# Exploring substitutions in a minibinder for an AIG2-like protein

The target is a gamma-glutamylcyclotransferase AIG2-like domain-containing protein from Pseudomonadota.

Target sequence: MNYFAYGSNMSLARLKNRVPSAQRLGIFYLEAHDLRFHKASKDGSAKCDAFYTGDDCRIYGCLFDIAEEEKALLDQYEGLGIGYAEKQVQLLNDKQESIPAFTYCALLVNELLLPYDWYLQHVLVGAKEAQLPESYICRLESINTWEDPLAERAQKERAIHRQPS

Starting binder: SLDNDLMNILFTKEFQKKVSKEEFPEYQKYLVKLVKAIEEQDKEFLDTVSPKILAKLFEVLLDVMEKNGYEKLEFYKNLKEMYKEFLKRN

Here is the predicted structure of the unmutated complex.
């Protein structure tokens, strides 16, 4: 199945922990949507949303192939029907080739929340691994964050990207 | 579970109505910590936050749980026990 990840699931290490079959197929973008950090989360912070604008905005992300039998696991991790809804989308690449995929869009929005710094790091690691456009990565680096009140959670989340020396 | 996920999101949504926009980030920090303390039954946490802030947080947590029919969850039992301890200390 074709899955479009535009947030923390662009990190292959993080995605494979939840969806072992995941394989990155390439960089794509979704037109008429703007990246927003306003989806309410159970951890007290904001997560990514593909917010429909209908204008010239676009969201860059990764196309993944995942096994159909693992779709339900991904839906569960994303809280399908509570925090996120599934959306069928048409993606484009830099060659203007179109491909259908599913993605997740926010159902529950809270504009007063910020993402935690470790969450933005997951997004940035994935964006850099996939080699998204430099101007897009610079935009991501400018996003304001909160420090996670739960230091042990923050330490655990940051350790996902740590490599042995 | 989905009930636990929605419960935590509803805590934030209801609590933000009770504080100013400028105060919200600090109070959200205490909300996140209190939820964790209730899950772990960490009564010593109650001495680390002002009684005025805790009273407001407990009011919101109880209202959300009871309005949404979450009384069957283990979290509600822990919440009630922690609230009883809070009243005993204050």
């Amino acid at each position: 199945m074709n899955y479009f990840a535009y947030g923390s699931n662009m990190s292959l290490a993080r995605l494979k922990n939840r969806v072992p079959s995941a394989q990155r197929l390439g960089i794509f973008y979704l037109e008429a949507h703007d990246l927003r950090f306003h989806k309410a989360s159970k951890d007290g912070s904001a997560k990514c949303d593909a917010f429909y604008t209908g204008d010239d905005c676009r969201i860059y992300g990764c196309l993944f192939d995942i096994a159909e039998e693992e779709k339900a696991l991904l839906d569960q991790y994303e809280g399908l029907g509570i925090g996120y809804a599934e959306k069928q989308v048409q993606l484009l690449n830099d060659k203007q080739e179109s491909i259908p995929a599913f993605t997740y869009c926010a159902l529950l929005v809270n504009e007063l929340l910020l993402p935690y710094d470790w969450y933005l790091q997951h997004v940035l690691v994935g964006a850099k691994e996939a080699q998204l456009p430099e101007s897009y990565i610079c935009r991501l680096e400018s996003i304001n964050t909160w420090e996670d009140p739960l230091a042990e959670r923050a330490q655990k989340e940051r350790a996902i990207h740590r490599q042995p020396s | 579970s989905l009930d636990n996920d929605l419960m935590n999101i509803l805590f934030t949504k209801e609590f933000q109505k009770k504080v100013s926009k400028e105060e919200f980030p600090e109070y959200q920090k205490y909300l996140v910590k209190l939820v964790k303390a209730i899950e772990e039954q960490d009564k010593e946490f109650l001495d680390t936050v002002s009684p005025k802030i805790l009273a407001k947080l407990f009011e919101v947590l109880l209202d959300v749980m009871e309005k949404n029919g979450y009384e069957k969850l283990e979290f509600y039992k822990n919440l009630k026990e922690m609230y009883k301890e809070f009243l005993k200390r204050n």

All structures and binding effects described here are predicted by computer, and none is measured in a laboratory.

## Round 1: K29Q/K36M

With K29Q/K36M, predicted affinity falls sharply from that of the starting design, our first template. The binder's Lys29 and Lys36, on helix 2, originally rest against target Pro149 and Leu150, respectively. Both replacements remove a positive charge, but the variant cannot be placed reliably on the target, so the cause is unclear.

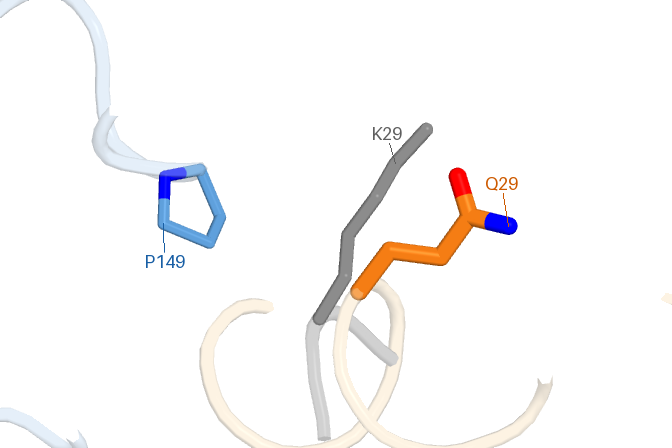
K29Q beside target Pro149, overlaid on the template's pose, with the old side chain gray, the new one orange and the target blue. Here and below, any dashes link polar atoms that lie close in one sampled model; some don't hold up in repeat predictions, and the text doesn't count them.

## Round 2: D5N/L6F

Predicted affinity drops steeply with D5N/L6F. On the template's helix 1, Asp5 forms a salt bridge with target Lys42, and Leu6 touches target Ile82. Asparagine lacks the charge for that bridge, while phenylalanine needs more room. Either could matter, but no dependable model of the complex emerges.

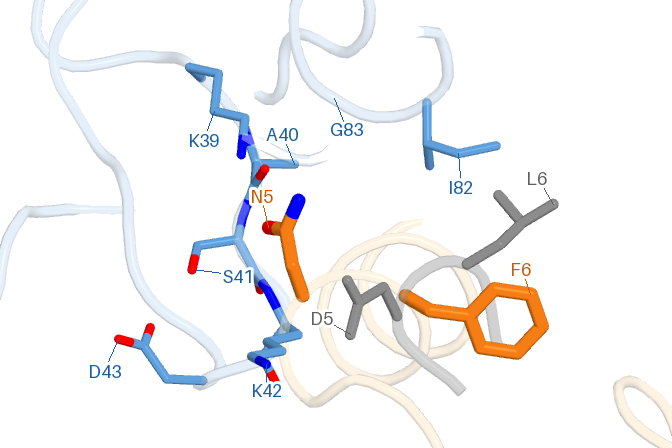
D5N/L6F overlaid on the template's pose, near target Lys42 and Ile82.

## Round 3: L6F/I9V

L6F/I9V also brings a large fall in predicted affinity. Binder Leu6 again gives way to a ring beside target Ile82, while valine shortens binder Ile9, which lies against target Ala40, Ser41 and Leu108. The new geometry is uncertain. L6F is a shared suspect with round 2, though neither round isolates it.

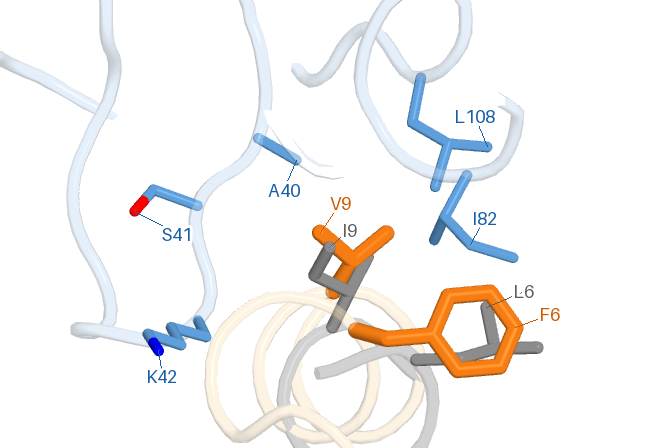
L6F/I9V overlaid on the template's pose, near target Ala40, Ile82 and Leu108.

## Round 4: N8M/Q28L

Predicted affinity rises with N8M/Q28L, and this variant becomes the template. On binder helix 1, Met8 keeps asparagine's contact with target Lys42 and also reaches Gly44. On helix 2, Leu28 stays against target Trp146 but gives up glutamine's hydrogen bond to the target's Gly44 backbone. Added nonpolar packing may outweigh that loss, although both substitutions need not be helping.

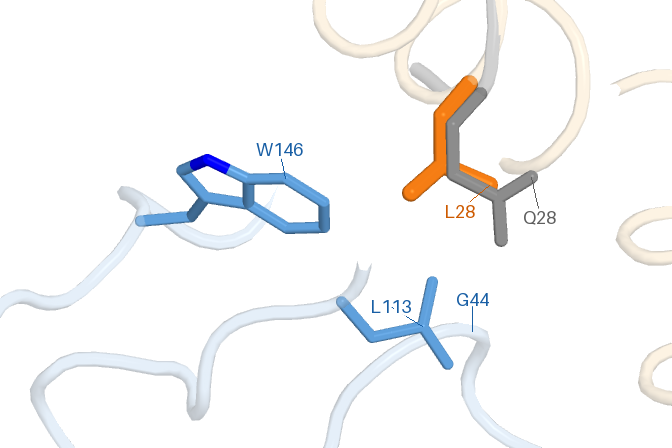
Q28L among target Gly44, Leu113 and Trp146.

## Round 5: I9V/F24I

I9V/F24I sends predicted affinity far below the new template's. Binder Val9 retains target Ala40 and Leu108 but loses Ser41. Where binder Phe24 covers target Leu112 and Leu113, isoleucine only grazes Leu112. Binder Asp5 also switches its salt bridge from target Lys42 to Lys39. Both new side chains are smaller, so reduced packing is a plausible cause.

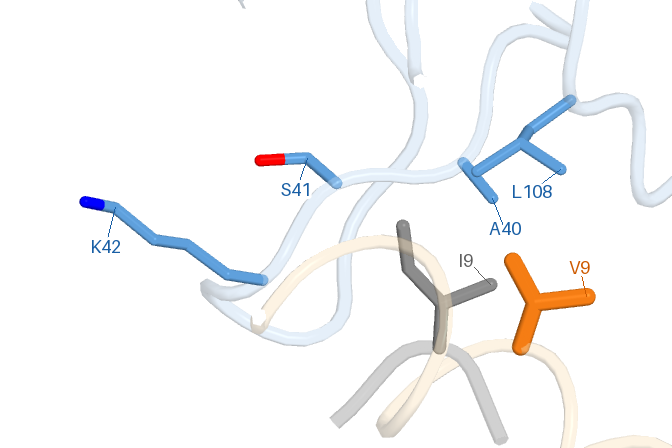
I9V beside target Ala40, Ser41 and Leu108.

## Round 6: K33R/K36E

With K33R/K36E, predicted affinity falls. Binder Arg33 still meets target Pro149, and binder Glu36 still meets target Leu150, just as the lysines do, so the contacts offer no explanation. Arginine preserves the positive charge while glutamate reverses it, which might matter near a target loop containing acidic residues.

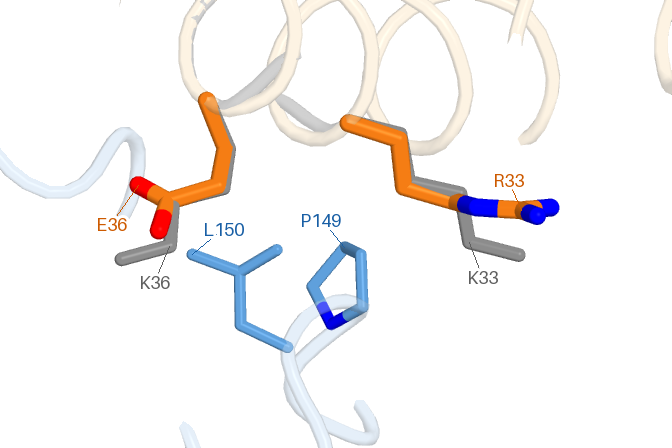
K33R/K36E next to target Pro149 and Leu150.

## Round 7: K21M/L28A

Predicted affinity falls heavily for K21M/L28A. In the template, Lys21 leans on target Leu112 and Leu28 on target Trp146. Methionine keeps a long chain without the charge, whereas alanine removes most of the surface facing the tryptophan. That loss could hurt, but the variant's placement is too uncertain to tell.

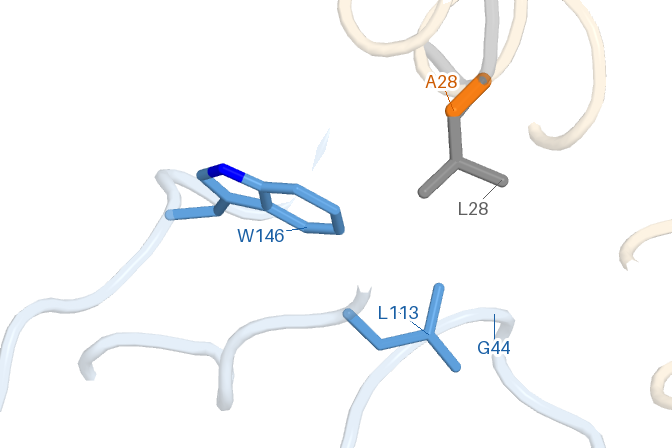
L28A overlaid on the template's pose, with target Gly44, Leu113 and Trp146.

## Round 8: L2F/F24M

L2F/F24M lowers predicted affinity by a wide margin. Binder Leu2, in the opening loop, touches target Ile82, and binder Phe24 lies on target Leu112 and Leu113. The variant has no convincing bound arrangement. Together with round 5, this suggests that the ring at position 24 matters, though extra bulk at position 2 may contribute.

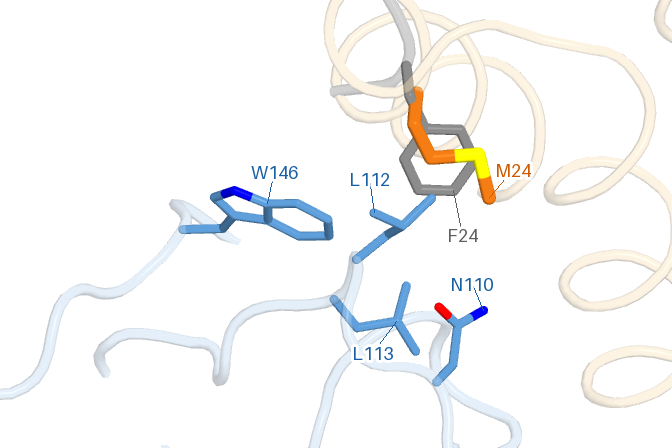
F24M near target Leu112, Leu113 and Trp146.

## Round 9: M8N/Q16K

A large drop in predicted affinity follows M8N/Q16K. The binder loses Met8, which reaches target Lys42 and Gly44, and Gln16, which hydrogen-bonds to target Asn110 and touches Leu112. Lysine can donate hydrogen bonds but, unlike glutamine, cannot accept them with its side chain. With no trustworthy pose, the new contacts are unknown.

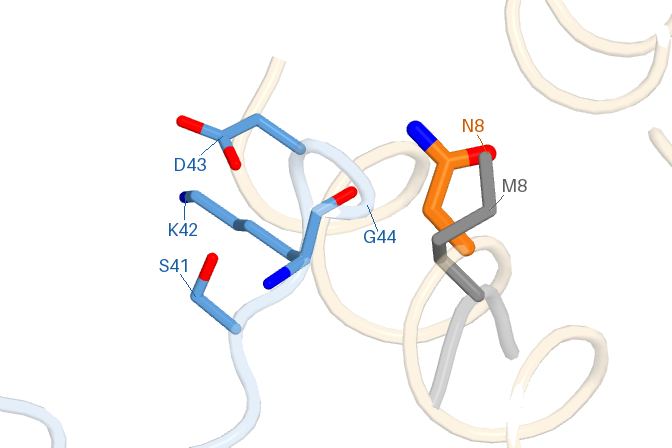
M8N overlaid on the template's pose, beside target Lys42 and Gly44.

## Round 10: D5L/I9L

For D5L/I9L, predicted affinity falls sharply. Binder Leu5 touches target Ser41, Lys42, Ile82 and Leu108, but cannot make aspartate's salt bridge. Binder Leu9 keeps target Leu108 while losing Ala40 and Ser41, and binder Met8 leaves target Gly44. The new packing, even with a hydrogen bond from binder Thr12 to target Asn110, apparently cannot offset these losses.

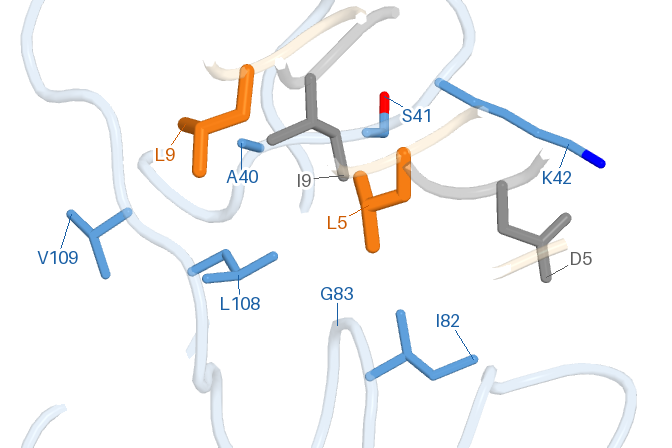
D5L/I9L among target Ala40, Ser41, Lys42, Ile82 and Leu108.

## Round 11: I9L/Q16N

Predicted affinity declines with I9L/Q16N. Binder Leu9, branched differently from isoleucine, trades target Ser41 for Asn110. Binder Asn16 still touches target Leu112 but lacks the hydrogen bond to Asn110, perhaps because it is a carbon shorter than glutamine. Further away, binder Lys21 and Pro25 lose target Leu112 and Trp146, suggesting a broader shift.

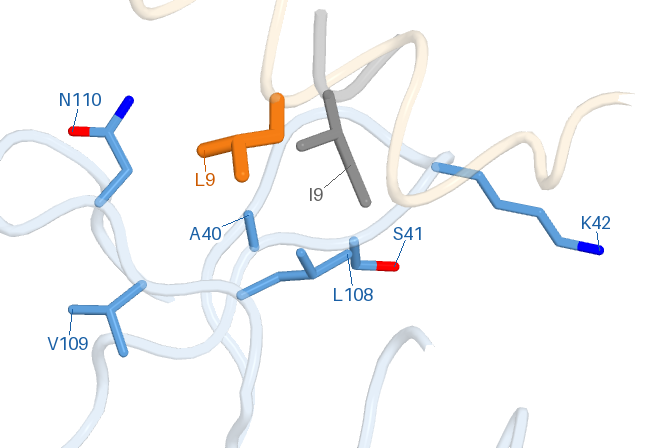
I9L near target Ala40, Ser41, Leu108 and Asn110.

## Round 12: Q16K/V32P

Q16K/V32P produces a steep fall in predicted affinity. Besides replacing the glutamine that bonds to target Asn110, it removes binder Val32, which sits against target Pro149 and Leu150. Proline lacks the backbone hydrogen needed for regular helical bonding and may distort helix 2, though the modelled complex is too unreliable to confirm this.

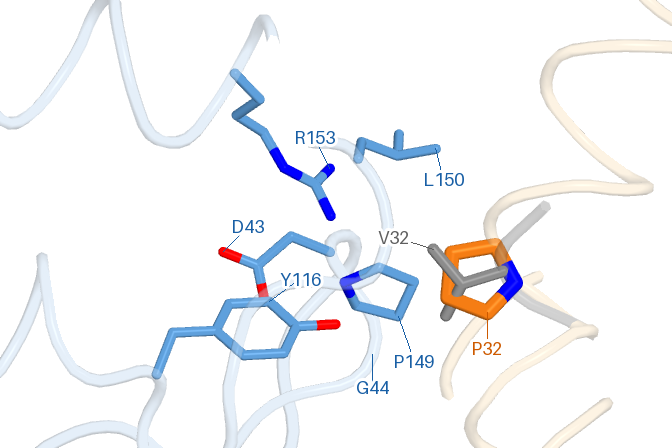
V32P overlaid on the template's pose, near target Pro149, Leu150 and Arg153.

## Round 13: I9F/K36H

With I9F/K36H, predicted affinity rises, and both substitutions join the template. Binder Phe9 retains target Ala40 and Leu108 but not Ser41, while binder His36 takes over lysine's contact with target Leu150. Either ring may fit its nonpolar neighbors better.

Binder Asp5 moves its salt bridge from target Lys42 to Lys39, touches Ser41 and hydrogen-bonds to the Lys42 backbone. The same bridge switch accompanies losses in rounds 5 and 11, so it is no guarantee of a gain.

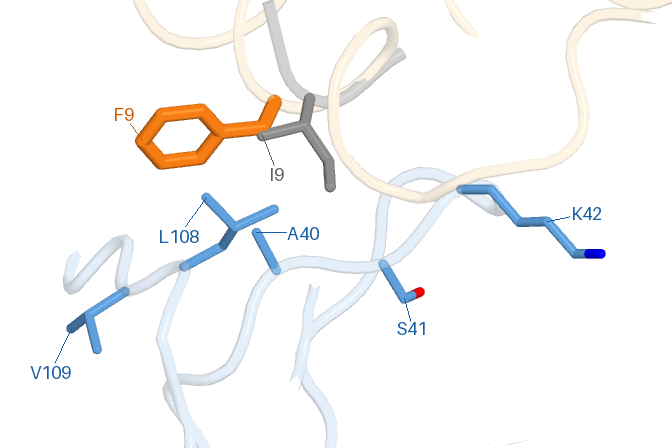
I9F beside target Ala40, Ser41 and Leu108.

## Round 14: D3Y/K33F

D3Y/K33F lowers predicted affinity. In this template, loop residue Asp3 forms a salt bridge with target Lys42, which tyrosine replaces with simple packing. Binder Phe33 keeps lysine's contact with target Pro149 and adds Leu150. Broader contact is evidently not enough here, though either substitution could be responsible.

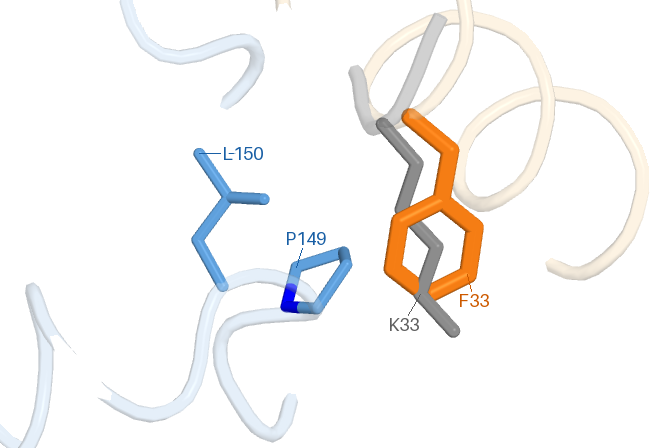
K33F against target Pro149 and Leu150.

## Round 15: D5M/F24N

Predicted affinity plunges with D5M/F24N. Methionine cannot reproduce binder Asp5's salt bridge to target Lys39, and small, polar asparagine seems a poor substitute for binder Phe24 against target Leu112 and Leu113. No clear binding mode is found, so damage at either site remains an inference.

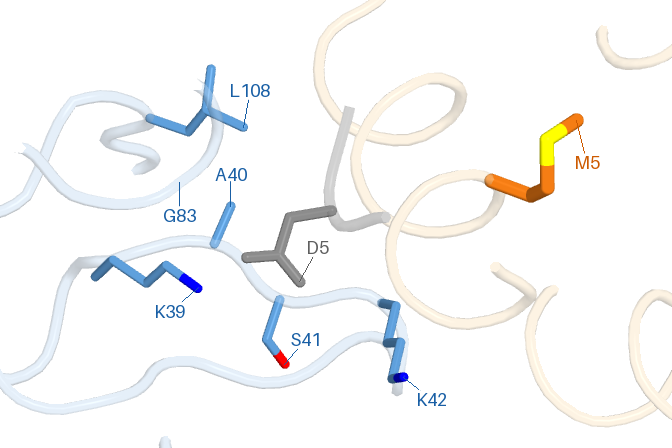
D5M overlaid on the template's pose, near target Lys39, Ser41 and Lys42.

## Round 16: D5K/F9V

With D5K/F9V, predicted affinity falls. Binder Lys5 abandons target Lys39, Ser41 and Lys42 and hydrogen-bonds to the target's Gln76 backbone, possibly pushed away by like charges. Binder Val9 still touches target Ala40 and Leu108, but offers less surface than phenylalanine. New contacts from binder Leu2 and Leu6 to target Ile82 apparently do not compensate.

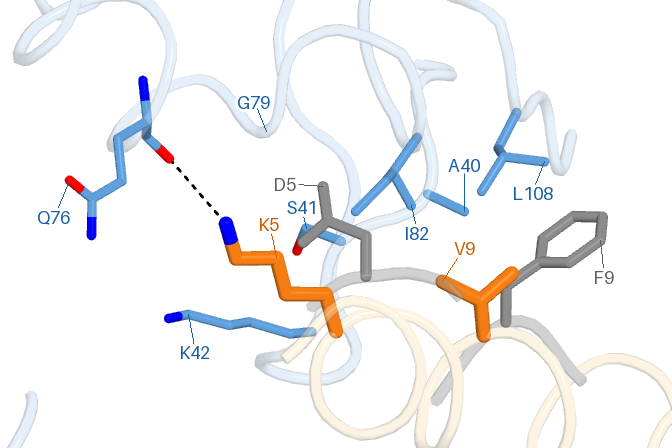
D5K/F9V among target Ala40, Lys42, Gln76 and Leu108.

## Round 17: D3I/L28Q

Predicted affinity rises with D3I/L28Q, and both substitutions are kept. Binder Ile3 only brushes target Lys42, giving up aspartate's salt bridge. The restored binder Gln28 regains its hydrogen bond to the target's Gly44 backbone and touches Leu113 as well as Trp146. Binder Ser1, Asp5 and Leu6 gain contacts with target Lys42, Gly83 and Leu108, respectively.

Glutamine's mix of bonding and packing may help, which would point to Met8 as the benefit in round 4. Neither round isolates position 28, however.

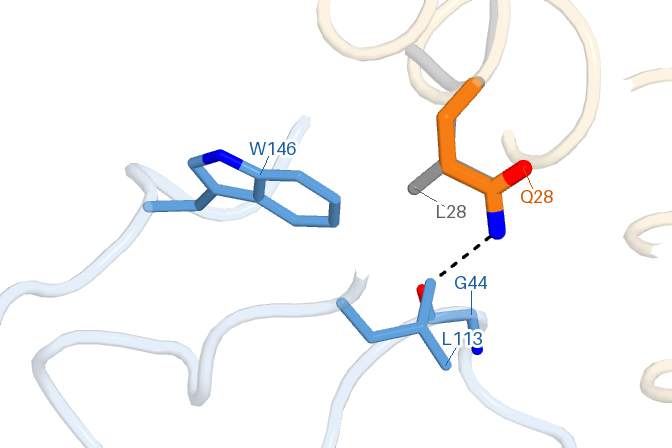
L28Q among target Gly44, Leu113 and Trp146.

## What this target wants from a binder

The best design is the round 17 variant, which differs from the start by D3I/N8M/I9F/K36H and has far higher predicted affinity.

Final binder: SLINDLMMFLFTKEFQKKVSKEEFPEYQKYLVKLVHAIEEQDKEFLDTVSPKILAKLFEVLLDVMEKNGYEKLEFYKNLKEMYKEFLKRN

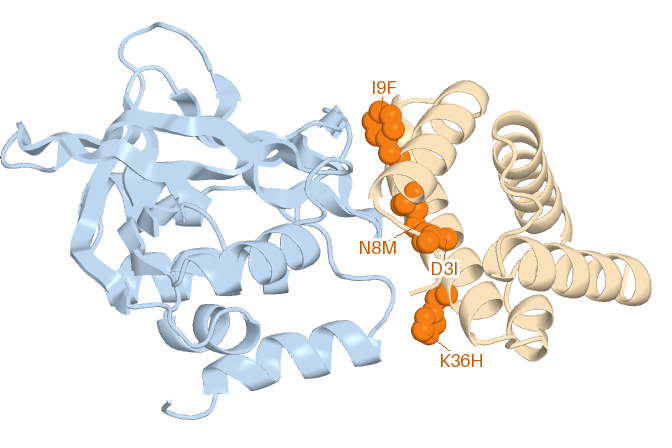
The final complex, with the target pale blue, the binder pale orange and side chains that differ from the start as orange spheres.

On binder helix 1, the predictions favor acidic Asp5 near target Lys39 and Lys42, long, nonpolar Met8 across target Lys42 and Gly44, and aromatic Phe9 against target Ala40 and Leu108. Binder Gln16 supplies an amide that reaches target Asn110.

On helix 2, they favor aromatic Phe24 over target Leu112, Leu113 and Trp146. Binder position 28 appears to need enough length to meet target Trp146: leucine is tolerated, while glutamine adds a backbone hydrogen bond. Nonpolar Val32 and the ring of His36 on the binder cover the target's Pro149 and Leu150 patch.

The predictions disfavor variants that replace binder Asp5, Gln16 or Phe24, or that carry phenylalanine at position 6, valine or leucine at 9, alanine at 28 or proline at 32. Because every substitution is tested with a partner, each of these preferences is an inference from paired changes.